# A minibinder interface on the HPr protein of Desulfogranum marinum

## The starting design

The starting design is a 91-residue, four-helix minibinder modelled against an HPr family phosphocarrier protein from Desulfogranum marinum.

Target sequence: MSQVIASYNIGNSKGVHGRVATKLAEIALEFDVEVLIEHNGSQVSCDSILDVLSMALVHGSEVQVILSGEKARSALVEIGAVLTAENDP

Starting binder sequence: QRLERIRKIFEKLEEIVEEFKEQLEKEGVDEDYARKILRMMREYVEIQREYVAEKSPETRRRFKEMRRVFAADPYLREFLRYALRKLRRAL

Predicted structure:
């Protein structure tokens, strides 16, 4: 199975800001997976840092992530850790 | 504020391309190959700019395809890794 889906609440008090957005892109590249973030009916790829920042995800926002690729399960662990972490990556 | 952040990111990407160009020259990489790599890096920056400016099916497809190409080539993949790291430190 090459696709996994999970939901998270944003843990960082500053939301998904520049450091978080770039870390998500780094993980996607590292694991060679596509990472989509869905929030309030909008969906963006983590490969676009500007799209992610434009979602204005604040602390407590509920997001769904959709990962595609051979290493999607392993990448999900890292993506979830970054999204739920209280501290900057 | 959003427009300024976009401008800063693209300015940083242009700087990173020039830094990587200088590094390839210092390492003595074959001139024709280095030129091809630099052209692809600049094309990637332009594709991102087009996608940000117009989120159409066409620009989205081009962005995804170029990202896939970059992830598969060792030098282009290293460029992406380096660029993301530099952006993260700047943002």
């Amino acid at each position: 199975m090459s696709q996994v889906i999970a939901s998270y609440n944003i843990g960082n008090s500053k939301g998904v800001h520049g450091r978080v957005a770039t870390k998500l892109a780094e993980i996607a590249l590292e694991f060679d997976v596509e990472v989509l973030i869905e929030h309030n009916g909008s969906q963006v790829s983590c490969d676009s840092i500007l799209d992610v920042l434009s979602m204005a995800l604040v602390h407590g926002s509920e997001v769904q992530v959709i990962l595609s690729g051979e290493k999607a399960r392993s990448a999900l662990v890292e993506i979830g850790a970054v999204l739920t972490a209280e501290n900057d990556p | 504020q959003r427009l300024e952040r976009i401008r800063k990111i693209f300015e940083k990407l242009e700087e990173i391309v020039e830094e990587f160009k200088e590094q390839l020259e210092k390492e003595g990489v074959d001139e024709d190959y280095a030129r091809k790599i630099l052209r692809m890096m600049r094309e990637y920056v332009e594709i991102q700019r087009e996608y940000v400016a117009e989120k159409s099916p066409e620009t989205r497809r081009r962005f995804k395809e170029m990202r896939r190409v970059f992830a598969a080539d060792p030098y282009l993949r290293e460029f992406l890794r380096y660029a993301l790291r530099k952006l993260r430190r700047a943002l």

Binder residues Ile6, Ile9, Phe10 and Val52 gather around target Leu50, while binder Tyr51 and Lys55 make polar contacts with target Asp51. Helix 3 meets the target's acidic Asp32, Glu34 and Asp47, and helix 4 lies along its helical surface from Gly18 to Leu29.

Each design is built from and compared with the reference, the best design so far. All structures, and all gains or losses in affinity, are computational estimates rather than measurements.

## Helix 1, the acidic patch and the target helix

With Arg5→Glu in helix 1, predicted affinity is higher. The arginine rests against target Leu53, whereas the glutamate contacts target His17 and hydrogen-bonds to the backbone of target Gly18. Gly18 begins a helix, where exposed backbone amides plausibly suit a carboxylate. This design becomes the reference.

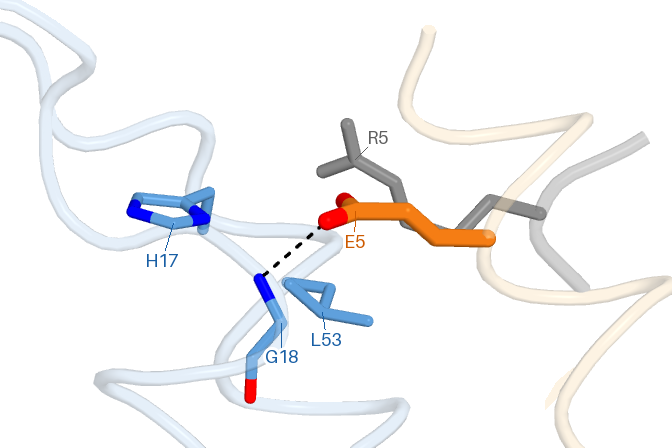
Arg5→Glu near target His17, Gly18 and Leu53, with the earlier binder overlaid on the new pose, the old side chain gray, the new one orange and target residues blue. Throughout, dashed lines are the polar contacts of just the one model drawn; the description keeps to bonds found in a majority of the models.

Combining Arg67→Ala in helix 3 with Leu84→Val in helix 4 is expected to give a much weaker binder. In the reference, Arg67 forms a salt bridge with target Asp47, and Leu84 lies against target Ala25, Glu26 and Ile49. Shorter side chains could forfeit these interactions, but the design cannot be placed reliably on the target, so its contacts are unknown.

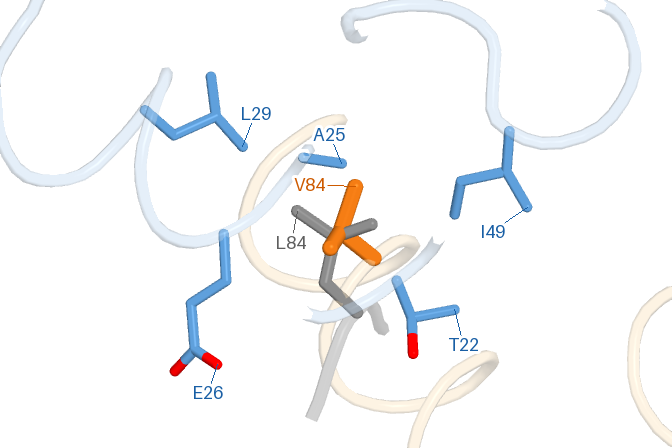
Leu84→Val with target Ala25, Glu26 and Ile49.

Ala71→Lys in helix 3 makes predicted affinity much higher. Alanine has no consistent contact with the target, while lysine reaches target Asp47 and forms a salt bridge. Extra positive charge facing this acidic patch probably contributes, although new contacts also appear on helix 1, including a hydrogen bond from binder Arg2 to the backbone of target Lys14. The reference now carries Glu5 and Lys71.

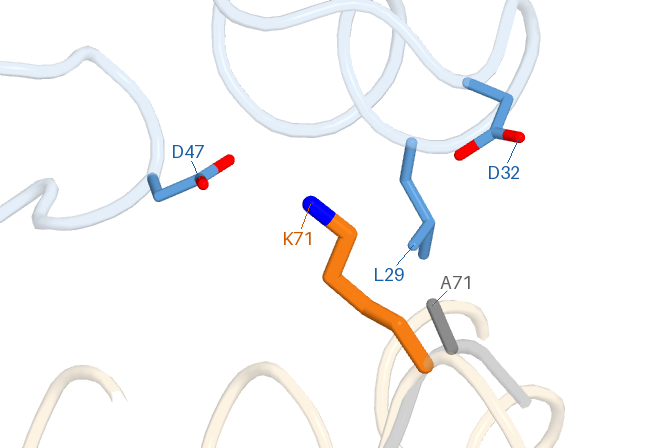
Ala71→Lys with target Leu29, Asp32 and Asp47.

For Leu84→Tyr with Leu87→Val, both in helix 4, predicted affinity is much lower. Tyrosine keeps leucine's contacts with target Ala25 and Glu26 and adds target Leu29 and Ile49. Binder Leu87 grazes target Thr22 and Ile49, and valine only the former. Meanwhile, binder Arg2 and Glu5 lose target His17. The bulky ring may shift the binder, but the two mutations cannot be separated.

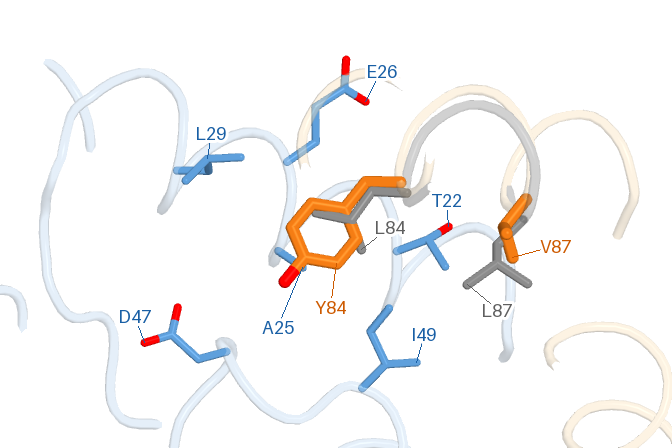
Leu84→Tyr and Leu87→Val with target Thr22, Ala25, Glu26, Leu29 and Ile49.

The reversion Glu5→Arg is expected to produce a much weaker binder. Contact with target His17 and the hydrogen bond to target Gly18 disappear, leaving arginine only brushing target Leu53. The preference for glutamate therefore holds with or without binder Lys71.

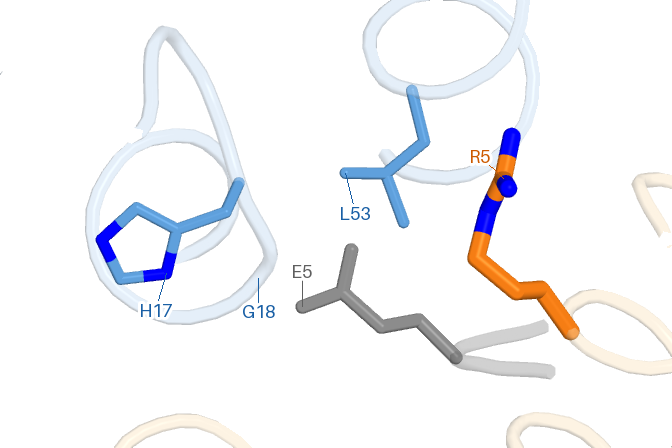
Glu5→Arg with target His17, Gly18 and Leu53.

When Lys71→Arg accompanies Leu91→Phe at the binder's C-terminus, predicted affinity is much lower. Arginine retains the salt bridge to target Asp47, adds one to target Asp32, and reaches the target's Leu29 and Val33 backbone. Phenylalanine extends leucine's contact with target Gly18 to target Arg19 and Thr22. These added contacts do not explain the decline.

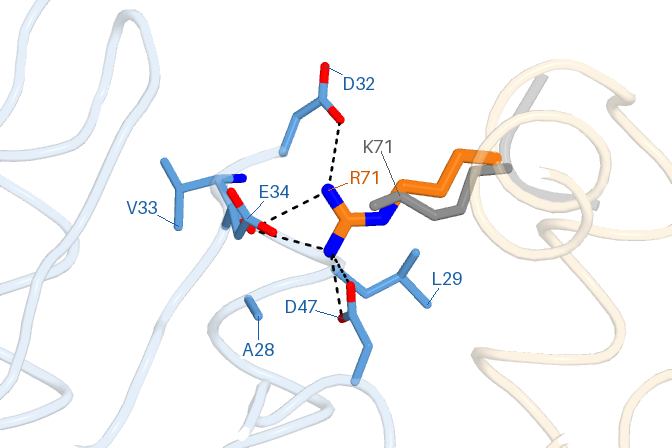
Lys71→Arg with target Leu29, Asp32, Val33 and Asp47.

## Helix 1 beside target His17 and Leu50

A design carrying Glu5→Leu and Phe63→Val is expected to be a much weaker binder. Leucine keeps contact with target Leu53 but loses target His17, and its side chain cannot hydrogen-bond to target Gly18. On helix 3, phenylalanine lies against target Ser48, while the smaller valine makes no lasting contact. Either loss could matter.

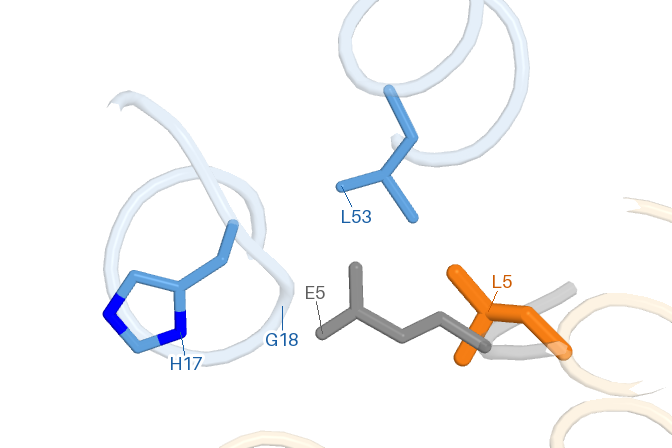
Glu5→Leu with target His17, Gly18 and Leu53.

Arg2→Tyr together with Leu84→Met gives much lower predicted affinity. Tyrosine sits against target Leu53 and Ser54, lacking arginine's contacts with the target's His17 and Lys14 backbone. Methionine meets target Ala25 and Glu26 as leucine does. The visible change is mostly at binder position 2, but neither mutation is tested alone.

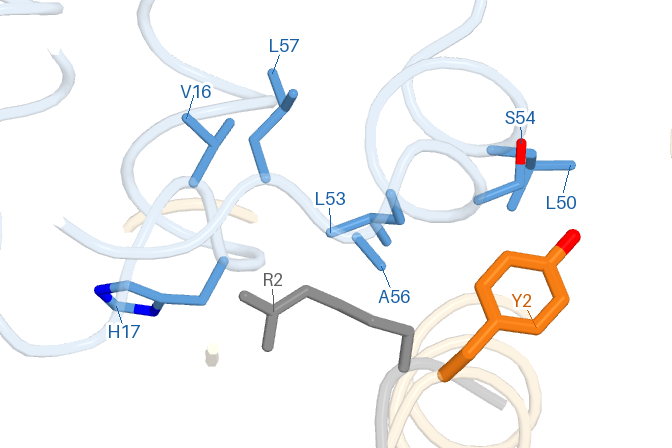
Arg2→Tyr with target His17, Leu53 and Ser54.

After Ile6→Tyr in helix 1, predicted affinity is lower. Tyrosine preserves isoleucine's packing against target Leu50, hydrogen-bonds to that residue's backbone and reaches target Leu53. Binder Arg2, however, loses target Lys14 and His17, suggesting that the larger ring is accommodated at some cost to its surroundings.

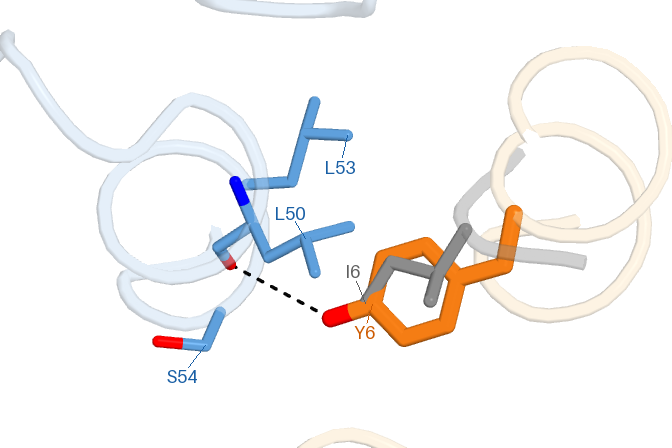
Ile6→Tyr with target Leu50, Leu53 and Ser54.

At the same position, Ile6→Ser is expected to yield a much weaker binder. The small polar serine scarcely reaches target Leu50, and binder Arg2 and Glu5 both lose target His17. Taken with the tyrosine result, this suggests that a medium-sized aliphatic side chain fits best against target Leu50.

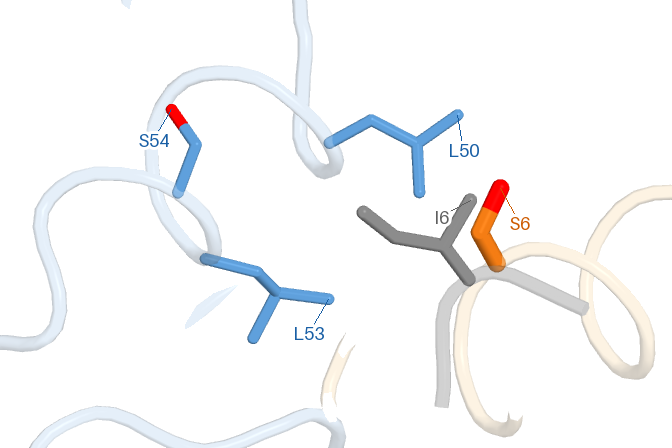
Ile6→Ser with target Leu50, Leu53 and Ser54.

## Helix 4 along target Ala25 to Leu29

Leu84→Asn alone leaves predicted affinity much lower. Asparagine still contacts target Ala25 and Glu26, but binder Ile9 loses target Ile49 and binder Glu5 loses target His17. A likely reason is that a polar amide pays a penalty for leaving water and replaces leucine's nonpolar packing poorly.

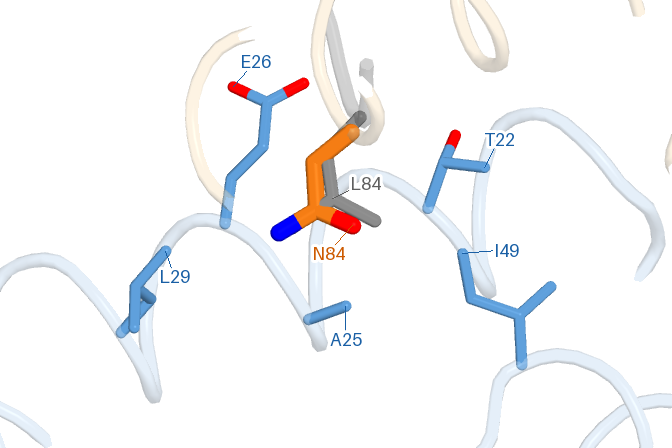
Leu84→Asn with target Ala25, Glu26 and Ile49.

With Arg77→Tyr, earlier in helix 4, the design is expected to be a much weaker binder. Both side chains lie against target Leu29, but only arginine also hydrogen-bonds to its backbone and forms a salt bridge with target Asp32. Packing alone appears insufficient at this edge of the acidic patch.

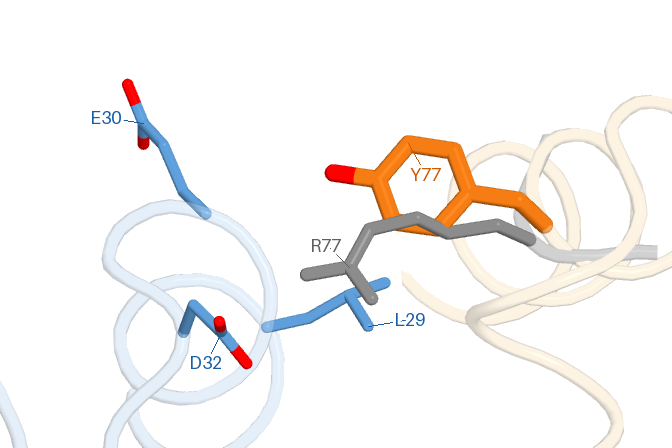
Arg77→Tyr with target Leu29, Glu30 and Asp32.

## The loop after helix 2 and the surrounding helices

Pairing Lys55→Trp in the loop with Arg67→Tyr in helix 3 gives higher predicted affinity. Position 55 trades a salt bridge with target Asp51 for packing against target Leu50 and Ser54. Position 67 stays against target Asp47 without its salt bridge. Elsewhere, binder Arg60 pairs with target Asp51 and binder Lys64 with target Glu34. Greater cover of Leu50 and these replacement charge pairs may account for the gain, which comes even though binder Arg2 loses target Lys14 and His17. Both mutations enter the reference, their separate contributions unknown.

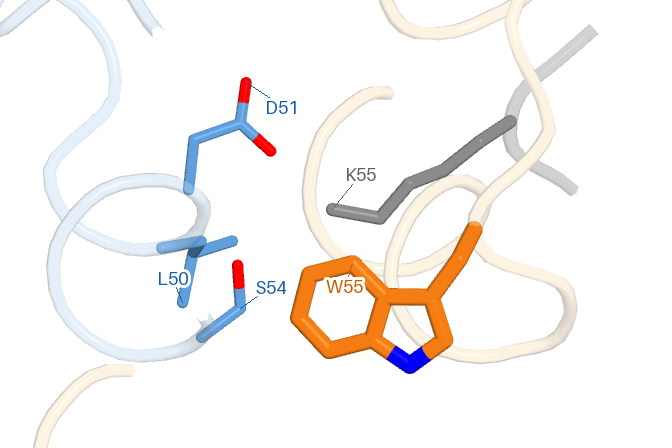
Lys55→Trp with target Leu50, Asp51 and Ser54.

On this background, Leu84→Lys is expected to make a weaker binder. Lysine retains contact with target Ala25 and Glu26 and adds target Leu29, while binder Arg77 stops packing against Leu29 and binder Ile9 loses target Ile49. Its hydrocarbon stem may substitute for leucine only in part.

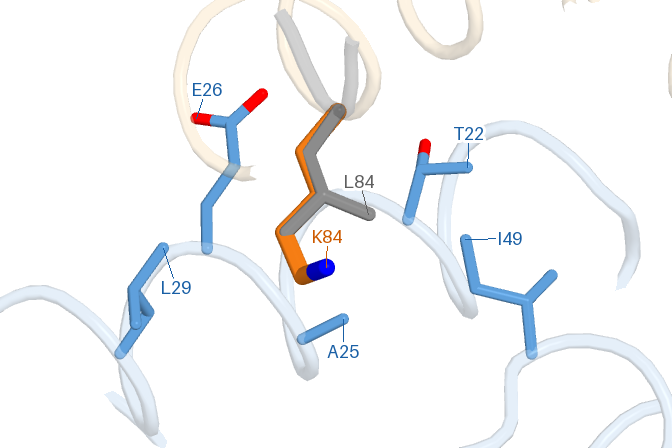
Leu84→Lys with target Ala25, Glu26, Leu29 and Ile49.

For Leu38→Arg in helix 2 with Arg89→Lys in helix 4, predicted affinity is higher. Position 38 has no persistent target contact in either form, and both residues at position 89 merely skim target Arg19, so the contacts offer no explanation. Both mutations are carried forward.

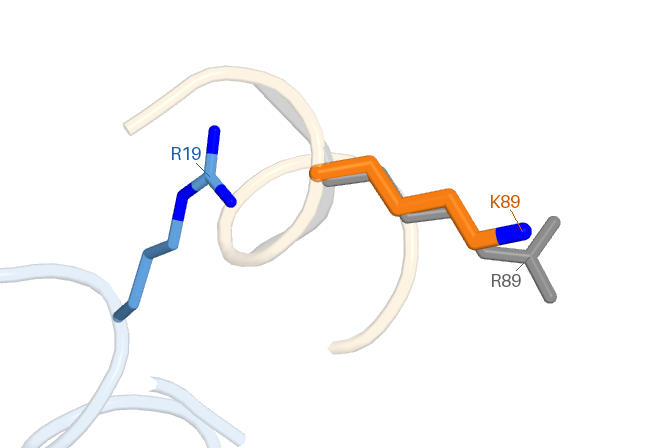
Arg89→Lys with target Arg19.

Glu5→Trp combined with Trp55→Phe results in much lower predicted affinity. At position 5, tryptophan rests on target Leu53 in place of glutamate's contacts with target His17 and Gly18. At position 55, phenylalanine loses target Leu50 and only grazes target Asp51 and Ser54. Binder Ile6 also loses Leu50. Both sites give up interactions, so either mutation may be responsible, and the reference is unchanged.

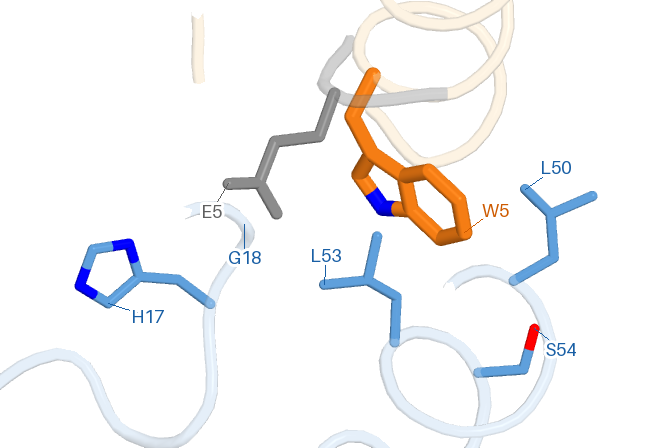
Glu5→Trp with target His17, Gly18 and Leu53.

## The interface as a whole

The best design overall carries Arg5→Glu, Leu38→Arg, Lys55→Trp, Arg67→Tyr, Ala71→Lys and Arg89→Lys. Its predicted affinity is much higher than that of the starting design, and its interface is modelled with confidence.

Final binder sequence: QRLEEIRKIFEKLEEIVEEFKEQLEKEGVDEDYARKIRRMMREYVEIQREYVAEWSPETRRRFKEMYRVFKADPYLREFLRYALRKLRKAL

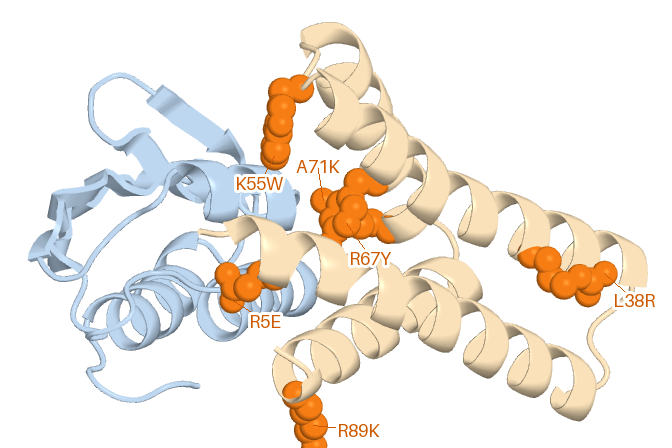
The final complex, with the target pale blue, the binder pale orange and side chains that differ from the start shown as orange spheres.

The predictions favor nonpolar cover around target Leu50, provided by binder Ile6, Val52 and Trp55, although tryptophan is assessed only alongside other mutations. They also favor leucine at binder position 84, against target Ala25 and Glu26, and glutamate at binder position 5, hydrogen-bonded to the backbone of target Gly18.

Near the target's acidic patch, the predictions favor binder Lys71 and Arg77. Their salt bridges vary between models, and in the final complex both contact target Leu29. Positive charge is not needed at every such position: binder Tyr67 is accepted against target Asp47 when introduced with Trp55, while binder Tyr51 and Arg60 engage target Asp51.

On the evidence of single mutations, the residues to avoid in the binder are arginine at position 5, serine or tyrosine at 6, tyrosine at 77, and asparagine or lysine at 84. Enlarging a side chain simply to touch more of the target is also unreliable, since several designs that do so have lower predicted affinity.